# A minibinder against a Bacteroidota 2OG-Fe(II) oxygenase

The surface this binder covers is a patch of short strands and loops, with tyrosines and aliphatic side chains set among polar and charged ones. It belongs to a 2OG-Fe(II) oxygenase superfamily protein from Bacteroidota, and the sequence here may be just one domain.

The target: MKATELKKNIFLIEDFWSADQCDDYIQKTEALGYEPATIQTDNGPRLVDFVRNNNRVVYKDFELAQRLWEDVKSYAPREIGESVAVGLNEQFRFYRYQPGQQFKKHRDQSYIRNSNEASYFTFMIYLNDEFKGGATTFNDVVVEPQKGSALIFYHYLEHEGTEVLEGTKYVLRTDIMFRLKR

The 93-residue starting binder: DDEEVKIIVVVINMDDPSETKVVEAEIEDEGDVVTITVDLNGKEHEITIKLIDKDADDHPKVEVDAPDAKVQTPNDDDDDDLEPMVHVLVPDD

Backbone model:
């Protein structure tokens, strides 16, 4: 694995997962069934604050969160203000983008678990790369998906999942959880 | 004792997570309003918190107002947390 800070608070980890691990979760999530994450209107698509037309599987797995945390914790930001990194959110979100699908410019939301624990960083794994388009962009930073690479970024940075032009894009997404020092 | 609700308020720069401050607010009764002022890197942020439902099933419900900021409240997936946390996201100037 090779980790690179592309810009402040944006980290890329190459070769984080094997091709087999990626394929395994593509197959598993397709079996679970992706559902639309788009907003529909009576008169077709409309511009809203957070327009997206990709598909999603919500997947809860504590064991996966623990395994991934053991592999990512040395690369993740360890402290944010009065909080320290403690693990990954077990509530994974898998996204599938088919041709014409995108996630327009937005900021991620924190997962606030309780008064002592909340997330500040997004953790993603690109599960494939046999598609066209589908970059993750942060203003002047462009991340081209590579199968098995991971991306870590501060939730509130503005970013976009660009339109997929050919093929199908799959990503695993969760949160890096932080706990207040006590 | 059980009549007051403690709110953990995290004030954080939406472009720079190293700029953050954590404060506590206490609110006694439903309908009560508390206003706090938080200084983050020499810039003051006024935050108004109203206690909406003290005994909600998942956690106490609050309404938060902060000029020129975005607010995030707890996700509804843990009914045992009696001390909610809110995030007040302030722009980078």
């Amino acid at each position: 694995m090779k980790a690179t800070e592309l810009k402040k608070n944006i980290f890329l980890i190459e070769d984080f997962w094997s091709a087999d691990q990626c394929d395994d979760y593509i197959q598993k999530t397709e079996a679970l069934g992706y559902e639309p994450a788009t907003i529909q209107t009576d008169n077709g698509p409309r511009l809203v604050d957070f327009v997206r037309n990709n598909n999603r599987v919500v997947y809860k797995d504590f064991e996966l969160a623990q395994r991934l945390w053991e592999d990512v914790k040395s690369y993740a930001p360890r402290e944010i203000g009065e909080s320290v990194a403690v693990g990954l959110n077990e509530q994974f979100r898998f996204y599938r983008y088919q041709p014409g699908q995108q996630f327009k410019k937005h900021r991620d939301q924190s997962y606030i678990r309780n008064s002592n624990e909340a997330s500040y960083f997004t953790f993603m794994i690109y599960l494939n790369d046999e598609f066209k388009g589908g970059a993750t962009t942060f203003n002047d930073v462009v991340v081209e998906p590579q199968k098995g690479s991971a991306l870590i970024f501060y939730h509130y940075l503005e970013h976009e999942g660009t339109e997929v032009l050919e093929g199908t894009k799959y990503v695993l997404r969760t949160d890096i959880m932080f706990r207040l020092k006590r | 004792d059980d009549e007051e609700v403690k709110i953990i308020v995290v004030v954080i720069n939406m472009d720079d997570p190293s700029e953050t401050k954590v404060v506590e607010a206490e609110i006694e009764d439903e309908g009560d309003v508390v206003t706090i002022t938080v200084d983050l890197n020499g810039k003051e942020h006024e935050i108004t918190i109203k206690l909406i439902d003290k005994d909600a099933d998942d956690h106490p419900k609050v309404e938060v107002d902060a000029p020129d900021a975005k607010v995030q409240t707890p996700n509804d997936d843990d009914d045992d947390d009696l001390e909610p946390m809110v995030h007040v996201l302030v722009p980078d100037d």

The structures and changes in binding described here are all computed, not measured. Each trial makes two substitutions in the binder and is compared with the best design so far, beginning with the starting sequence.

## Strands 1 and 2 and the loop between them

How does the P17Q and P74N variant bind compared with the starting design? It is predicted to bind far more weakly. The binder's P17, in the loop after strand 1, rests against the target's N9, I80, F121 and Y154, while P74, in another loop, only grazes the target's I112. The variant has no reliable modelled pose. Putting a flexible, polar glutamine in proline's largely hydrophobic niche is a plausible cause, but P74N may contribute.

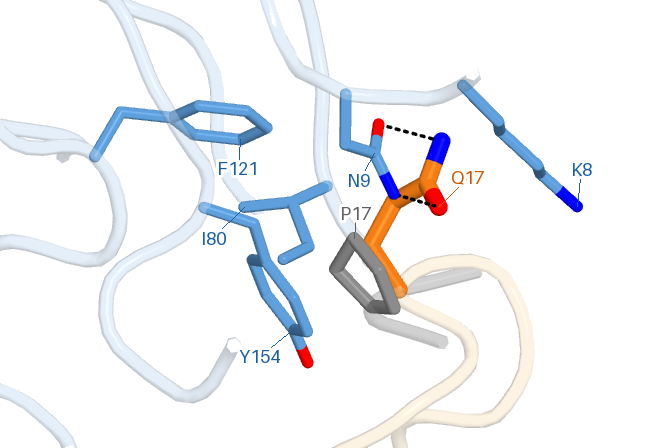
P17Q beside the target's N9, I80, F121 and Y154, with the old side chain gray, the new one orange and target residues blue. Each close-up shows one of several predicted models, with close polar atoms joined by dashes; the text follows the consensus of the predictions, so the two can differ.

Could I12A and V22I weaken the interaction? Yes, the prediction is a large loss. On strand 1, I12 packs against the target's Y120 and Y154, whereas alanine meets only its Y156. On strand 2, isoleucine at 22 keeps the target's L180 but trades E82 for S115. The pose shifts, and the binder's Q72 loses its hydrogen bonds. Alanine may be too small to hold the tyrosine pair, though either substitution could drive the movement.

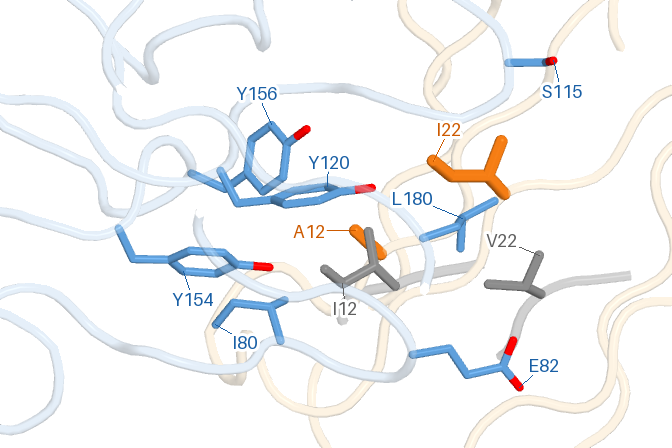
I12A and V22I with the target's E82, S115, Y120, Y154, Y156 and L180.

Do V10L and E83S make the binder stickier? No, it is predicted to be less sticky. Leucine at 10 on strand 1 turns a glancing contact with the target's Y120 into real packing, and the binder's E24 gains a salt bridge to the target's R182. On strand 7, however, the backbone hydrogen bonds from position 83 to the target's S115 disappear, as does packing by the binder's I8, T20 and Q72. Serine has the same backbone as glutamate, so the strand probably sits differently.

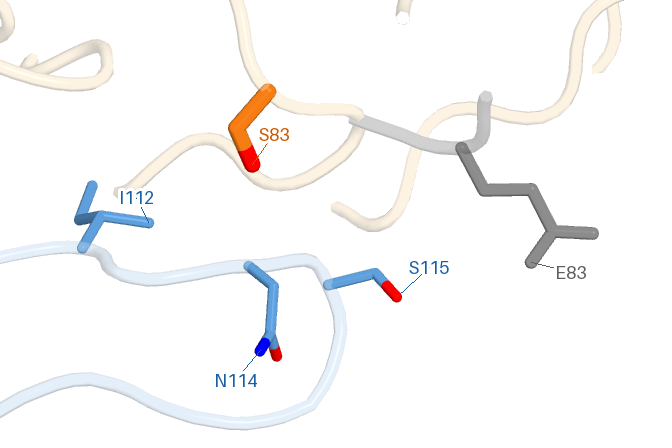
E83S near the target's I112, N114 and S115, with the old binder overlaid on the new pose.

Do I12M and P17V compromise recognition of the target? Yes, predicted recognition suffers. Methionine at 12 keeps the target's Y120 but, like alanine, leaves Y154 for Y156. Valine at 17 retains the target's I80, F121 and Y154 and exchanges N9 for Y120. Both replacements are hydrophobic, which suggests that shape or rigidity also matters here.

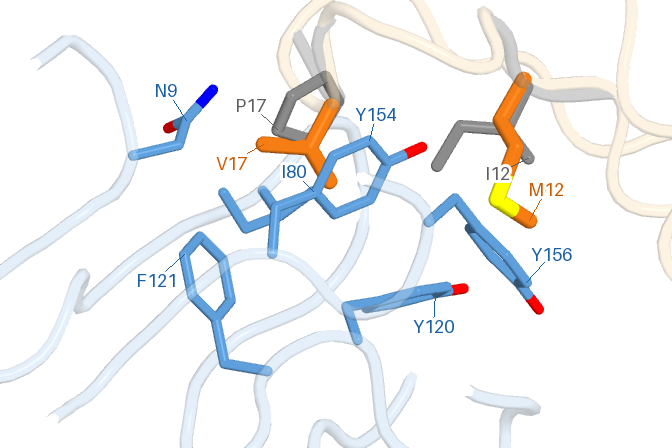
P17V and I12M among the target's N9, I80, Y120, F121, Y154 and Y156.

## Strands 6 and 7 and their surroundings

Do Q72N and M85F tend to improve or spoil binding? They are predicted to spoil it badly. Q72, on strand 6, packs against the target's Q109 and Y156 and hydrogen bonds to Y156 and the S110 backbone. Asparagine, one carbon shorter, makes neither bond, apparently for lack of reach. On strand 7, phenylalanine at 85 keeps the target's I112 and S115 but swaps N116 for L180, and its share of the loss is unclear.

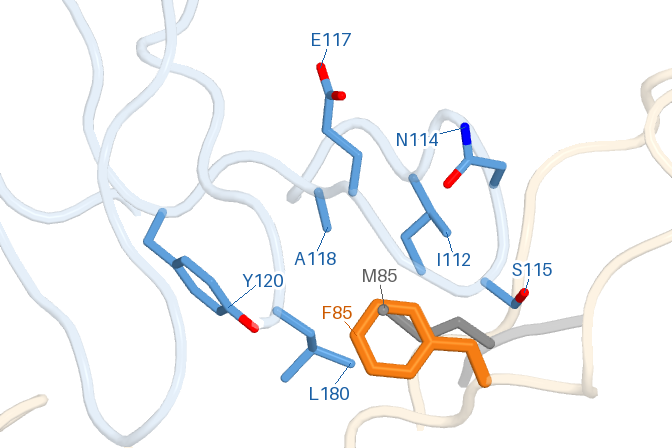
M85F with the target's I112, S115, Y120 and L180.

Do I8K and Q72I push affinity up or down? Down, and by a lot, in the prediction. Lysine at 8 on strand 1 replaces packing on the target's S115 with a hydrogen bond to its N116. Isoleucine at 72 has no polar tip and merely brushes the target's S110, I112 and Y156. Together with the asparagine result, this suggests that position 72 needs both length and hydrogen bonding.

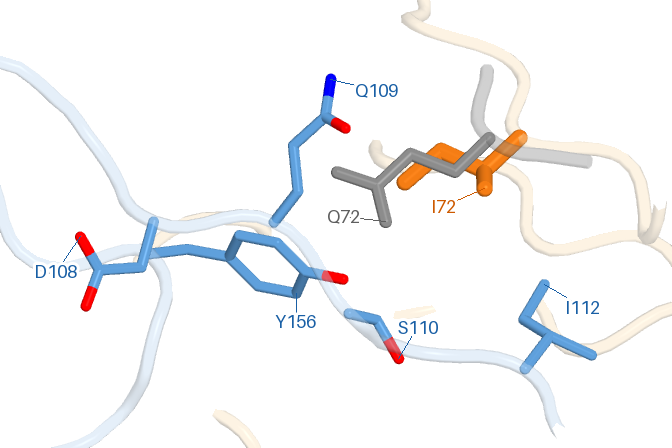
Q72I facing the target's Q109, S110, I112 and Y156.

How does the E28K and Q72E variant bind compared with the starting design? It is predicted to bind more tightly, and it becomes the best design so far. Glutamate has glutamine's reach, keeps both hydrogen bonds and adds one to the target's S110, although packing on Q109 goes. The binder's H87 also gains a bond to that serine. A carboxylate is a good partner for serine and tyrosine hydroxyls, so this richer network is the likely explanation. Loop position 28 makes no lasting target contact either way, but its charge reversal could act indirectly.

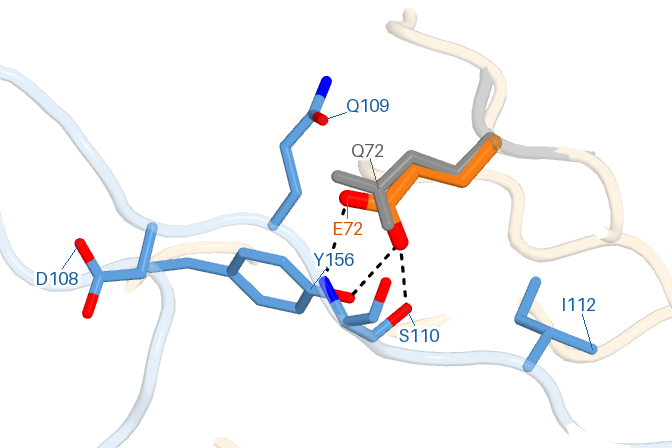
Q72E facing the target's Q109, S110, I112 and Y156.

Could D78L and E83D weaken the interaction? Unlikely; predicted binding stays similar, and neither is kept. Leucine at loop position 78 packs on the target's Y111, which aspartate only skims. In the best design so far, E83 has a backbone hydrogen bond to the target's S115 and a salt bridge to its R182. The shorter aspartate loses both, and the binder's D81 also gives up contacts with that serine. Gains and losses may cancel, or each may matter little.

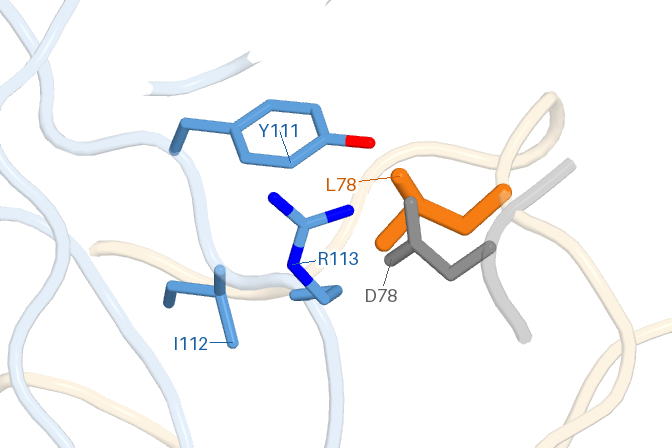
D78L beside the target's Y111, I112 and R113.

Do V22D and E83A make the binder stickier? No, the model makes it less sticky. V22 packs against the target's E82 and L180, and aspartate replaces that packing with a negative charge close to E82. Alanine at 83 loses the bonds to the target's S115 and R182. Since those also vanish in the previous trial at no net cost, repulsion at 22 is a reasonable suspect, though it is not tested alone.

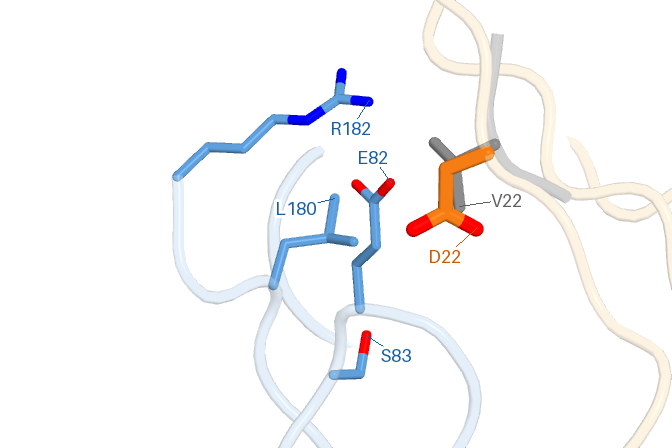
V22D near the target's E82, L180 and R182.

Do E72Q and H87S compromise recognition? Yes, severely in the prediction, with no dependable pose remaining. H87, on strand 7, hydrogen bonds to the target's S110, Y120 and Y156 and packs on I112 and Y120. Serine is probably too small to span those partners. E72Q only restores the starting residue, which is compatible with a modelled pose, so suspicion falls mainly on the missing histidine.

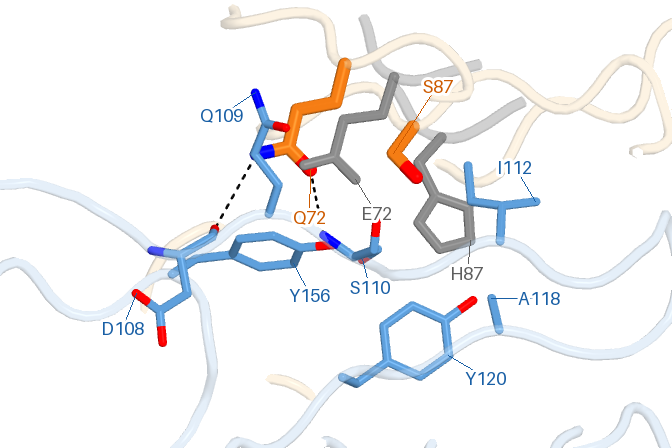
E72Q and H87S with the target's S110, I112, Y120 and Y156.

## Around the edges of the interface

Do T20M and P84M tend to improve or spoil binding? They are predicted to improve it, and both join E28K and Q72E in the best design so far. On strand 2, T20 makes only faint contact with the target's I80 and G81, whereas the longer, nonpolar methionine packs against I80 and Y120. That added hydrophobic contact is the likelier source of the gain. Position 84 hardly meets the target's S115 either way, though removing proline could let strand 7 adjust: the binder's E83 gains a hydrogen bond to that serine as D81 loses its own.

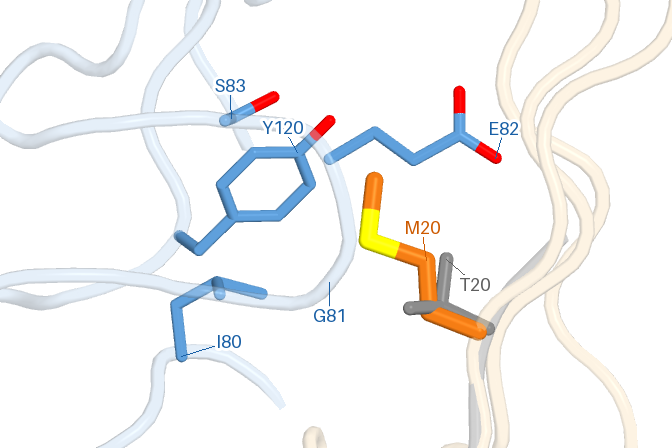
T20M beside the target's I80, G81 and Y120.

Do I27L and D76E push affinity up or down? Neither direction, the prediction suggests, so they are left behind. Position 27 on strand 2 has no lasting target contact with either residue, nor does D76 in its loop. Glutamate at 76 reaches the target's Y111 and R113, packing on both, hydrogen bonding to the tyrosine and forming a salt bridge with the arginine. It also approaches the target's E90, and that repulsion may offset the gains.

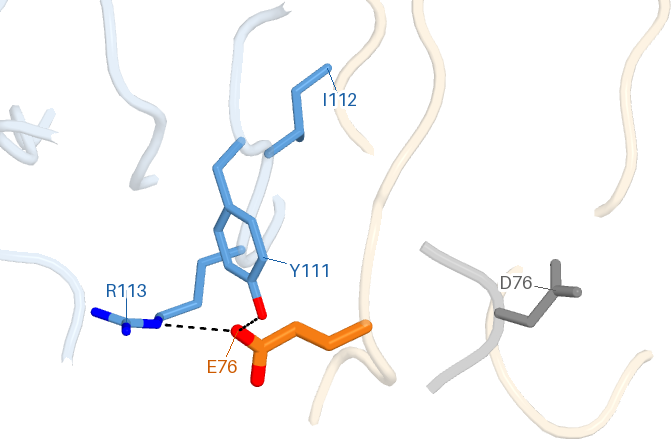
D76E by the target's Y111, I112 and R113, with the old binder overlaid on the new pose.

How does the I8L and P17N variant bind compared with the best design so far? Far more weakly, according to the model, which finds no trustworthy pose. By now I8 only grazes the target's S115, L180 and R182, while P17 still packs on its N9, I80 and Y154. This echoes the P17Q trial with a different accompanying substitution, strengthening the inference that a polar amide suits position 17 poorly.

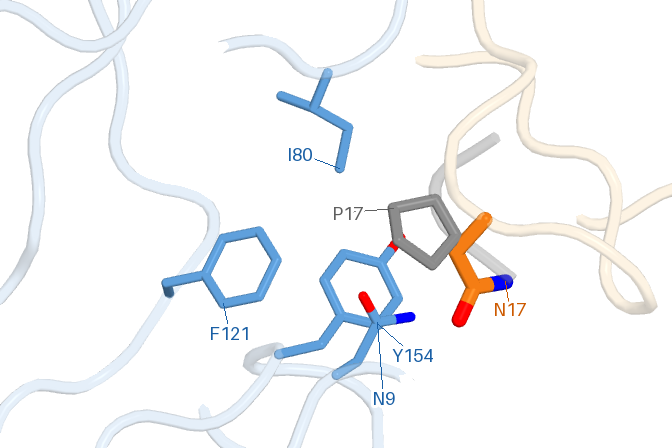
P17N near the target's N9, I80, F121 and Y154.

Could I8V and L89V weaken the interaction? Probably not; predicted binding is about the same, and the best design so far stands. Valine at 8 still brushes the target's S115 and L180, and valine at 89 on strand 7 packs on its Y156 as leucine does. A smaller nonpolar side chain seems sufficient at both positions.

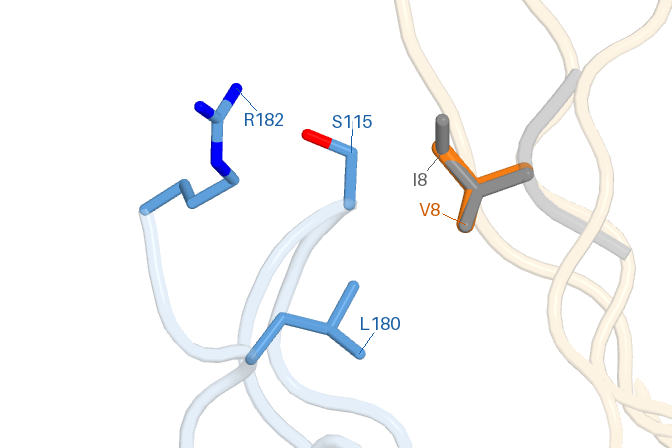
I8V near the target's S115, L180 and R182.

Do D55N and D76E make the binder stickier? No, it is predicted to be about equally sticky, and neither is carried forward. Loop position 55 has no stable target contact before or after. Glutamate at 76 again engages the target's Y111 and R113 while sitting near E90, and the binder's D78 gains a hydrogen bond to the target's S115 backbone. Once more, extra contacts in this loop bring no evident benefit.

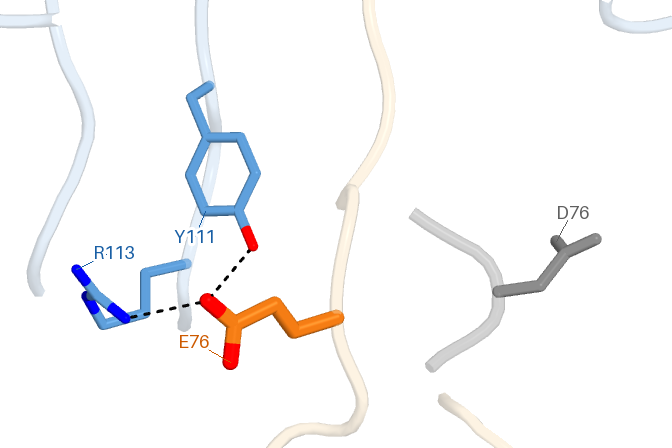
D76E by the target's Y111 and R113, with the old binder overlaid on the new pose.

## What this surface wants

The best design overall carries T20M, E28K, Q72E and P84M. It is predicted to bind far better than the starting design, with a confidently modelled interface.

Its sequence: DDEEVKIIVVVINMDDPSEMKVVEAEIKDEGDVVTITVDLNGKEHEITIKLIDKDADDHPKVEVDAPDAKVETPNDDDDDDLEMMVHVLVPDD

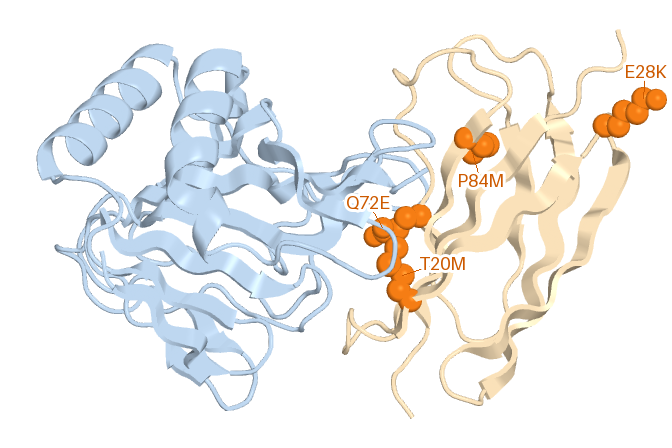
The final complex, with the target pale blue, the binder pale orange and side chains that differ from the start shown as orange spheres.

Because substitutions come in pairs, lessons about single positions remain inferences. The predictions favor a hydrophobic cluster on one side: the binder's I12 against the target's Y120 and Y154, a compact, rigid P17 against I80 and Y154, a long nonpolar M20 reaching I80 and Y120, and V22 against L180.

Alongside it they favor a polar network, with glutamate at binder position 72 and histidine at 87 bonding to the target's S110 and Y156, and the histidine also holding Y120. The binder's M85 covers the target's I112, while E83 is worth retaining for its contacts with S115 and R182. Valine suffices at binder positions 8 and 89.

The predictions argue against polar amides at binder position 17, alanine or methionine at 12, a negative charge at 22, short or nonpolar side chains at 72, and a small residue at 87. Extra contacts from the binder's loop at 76 and 78 offer little predicted reward.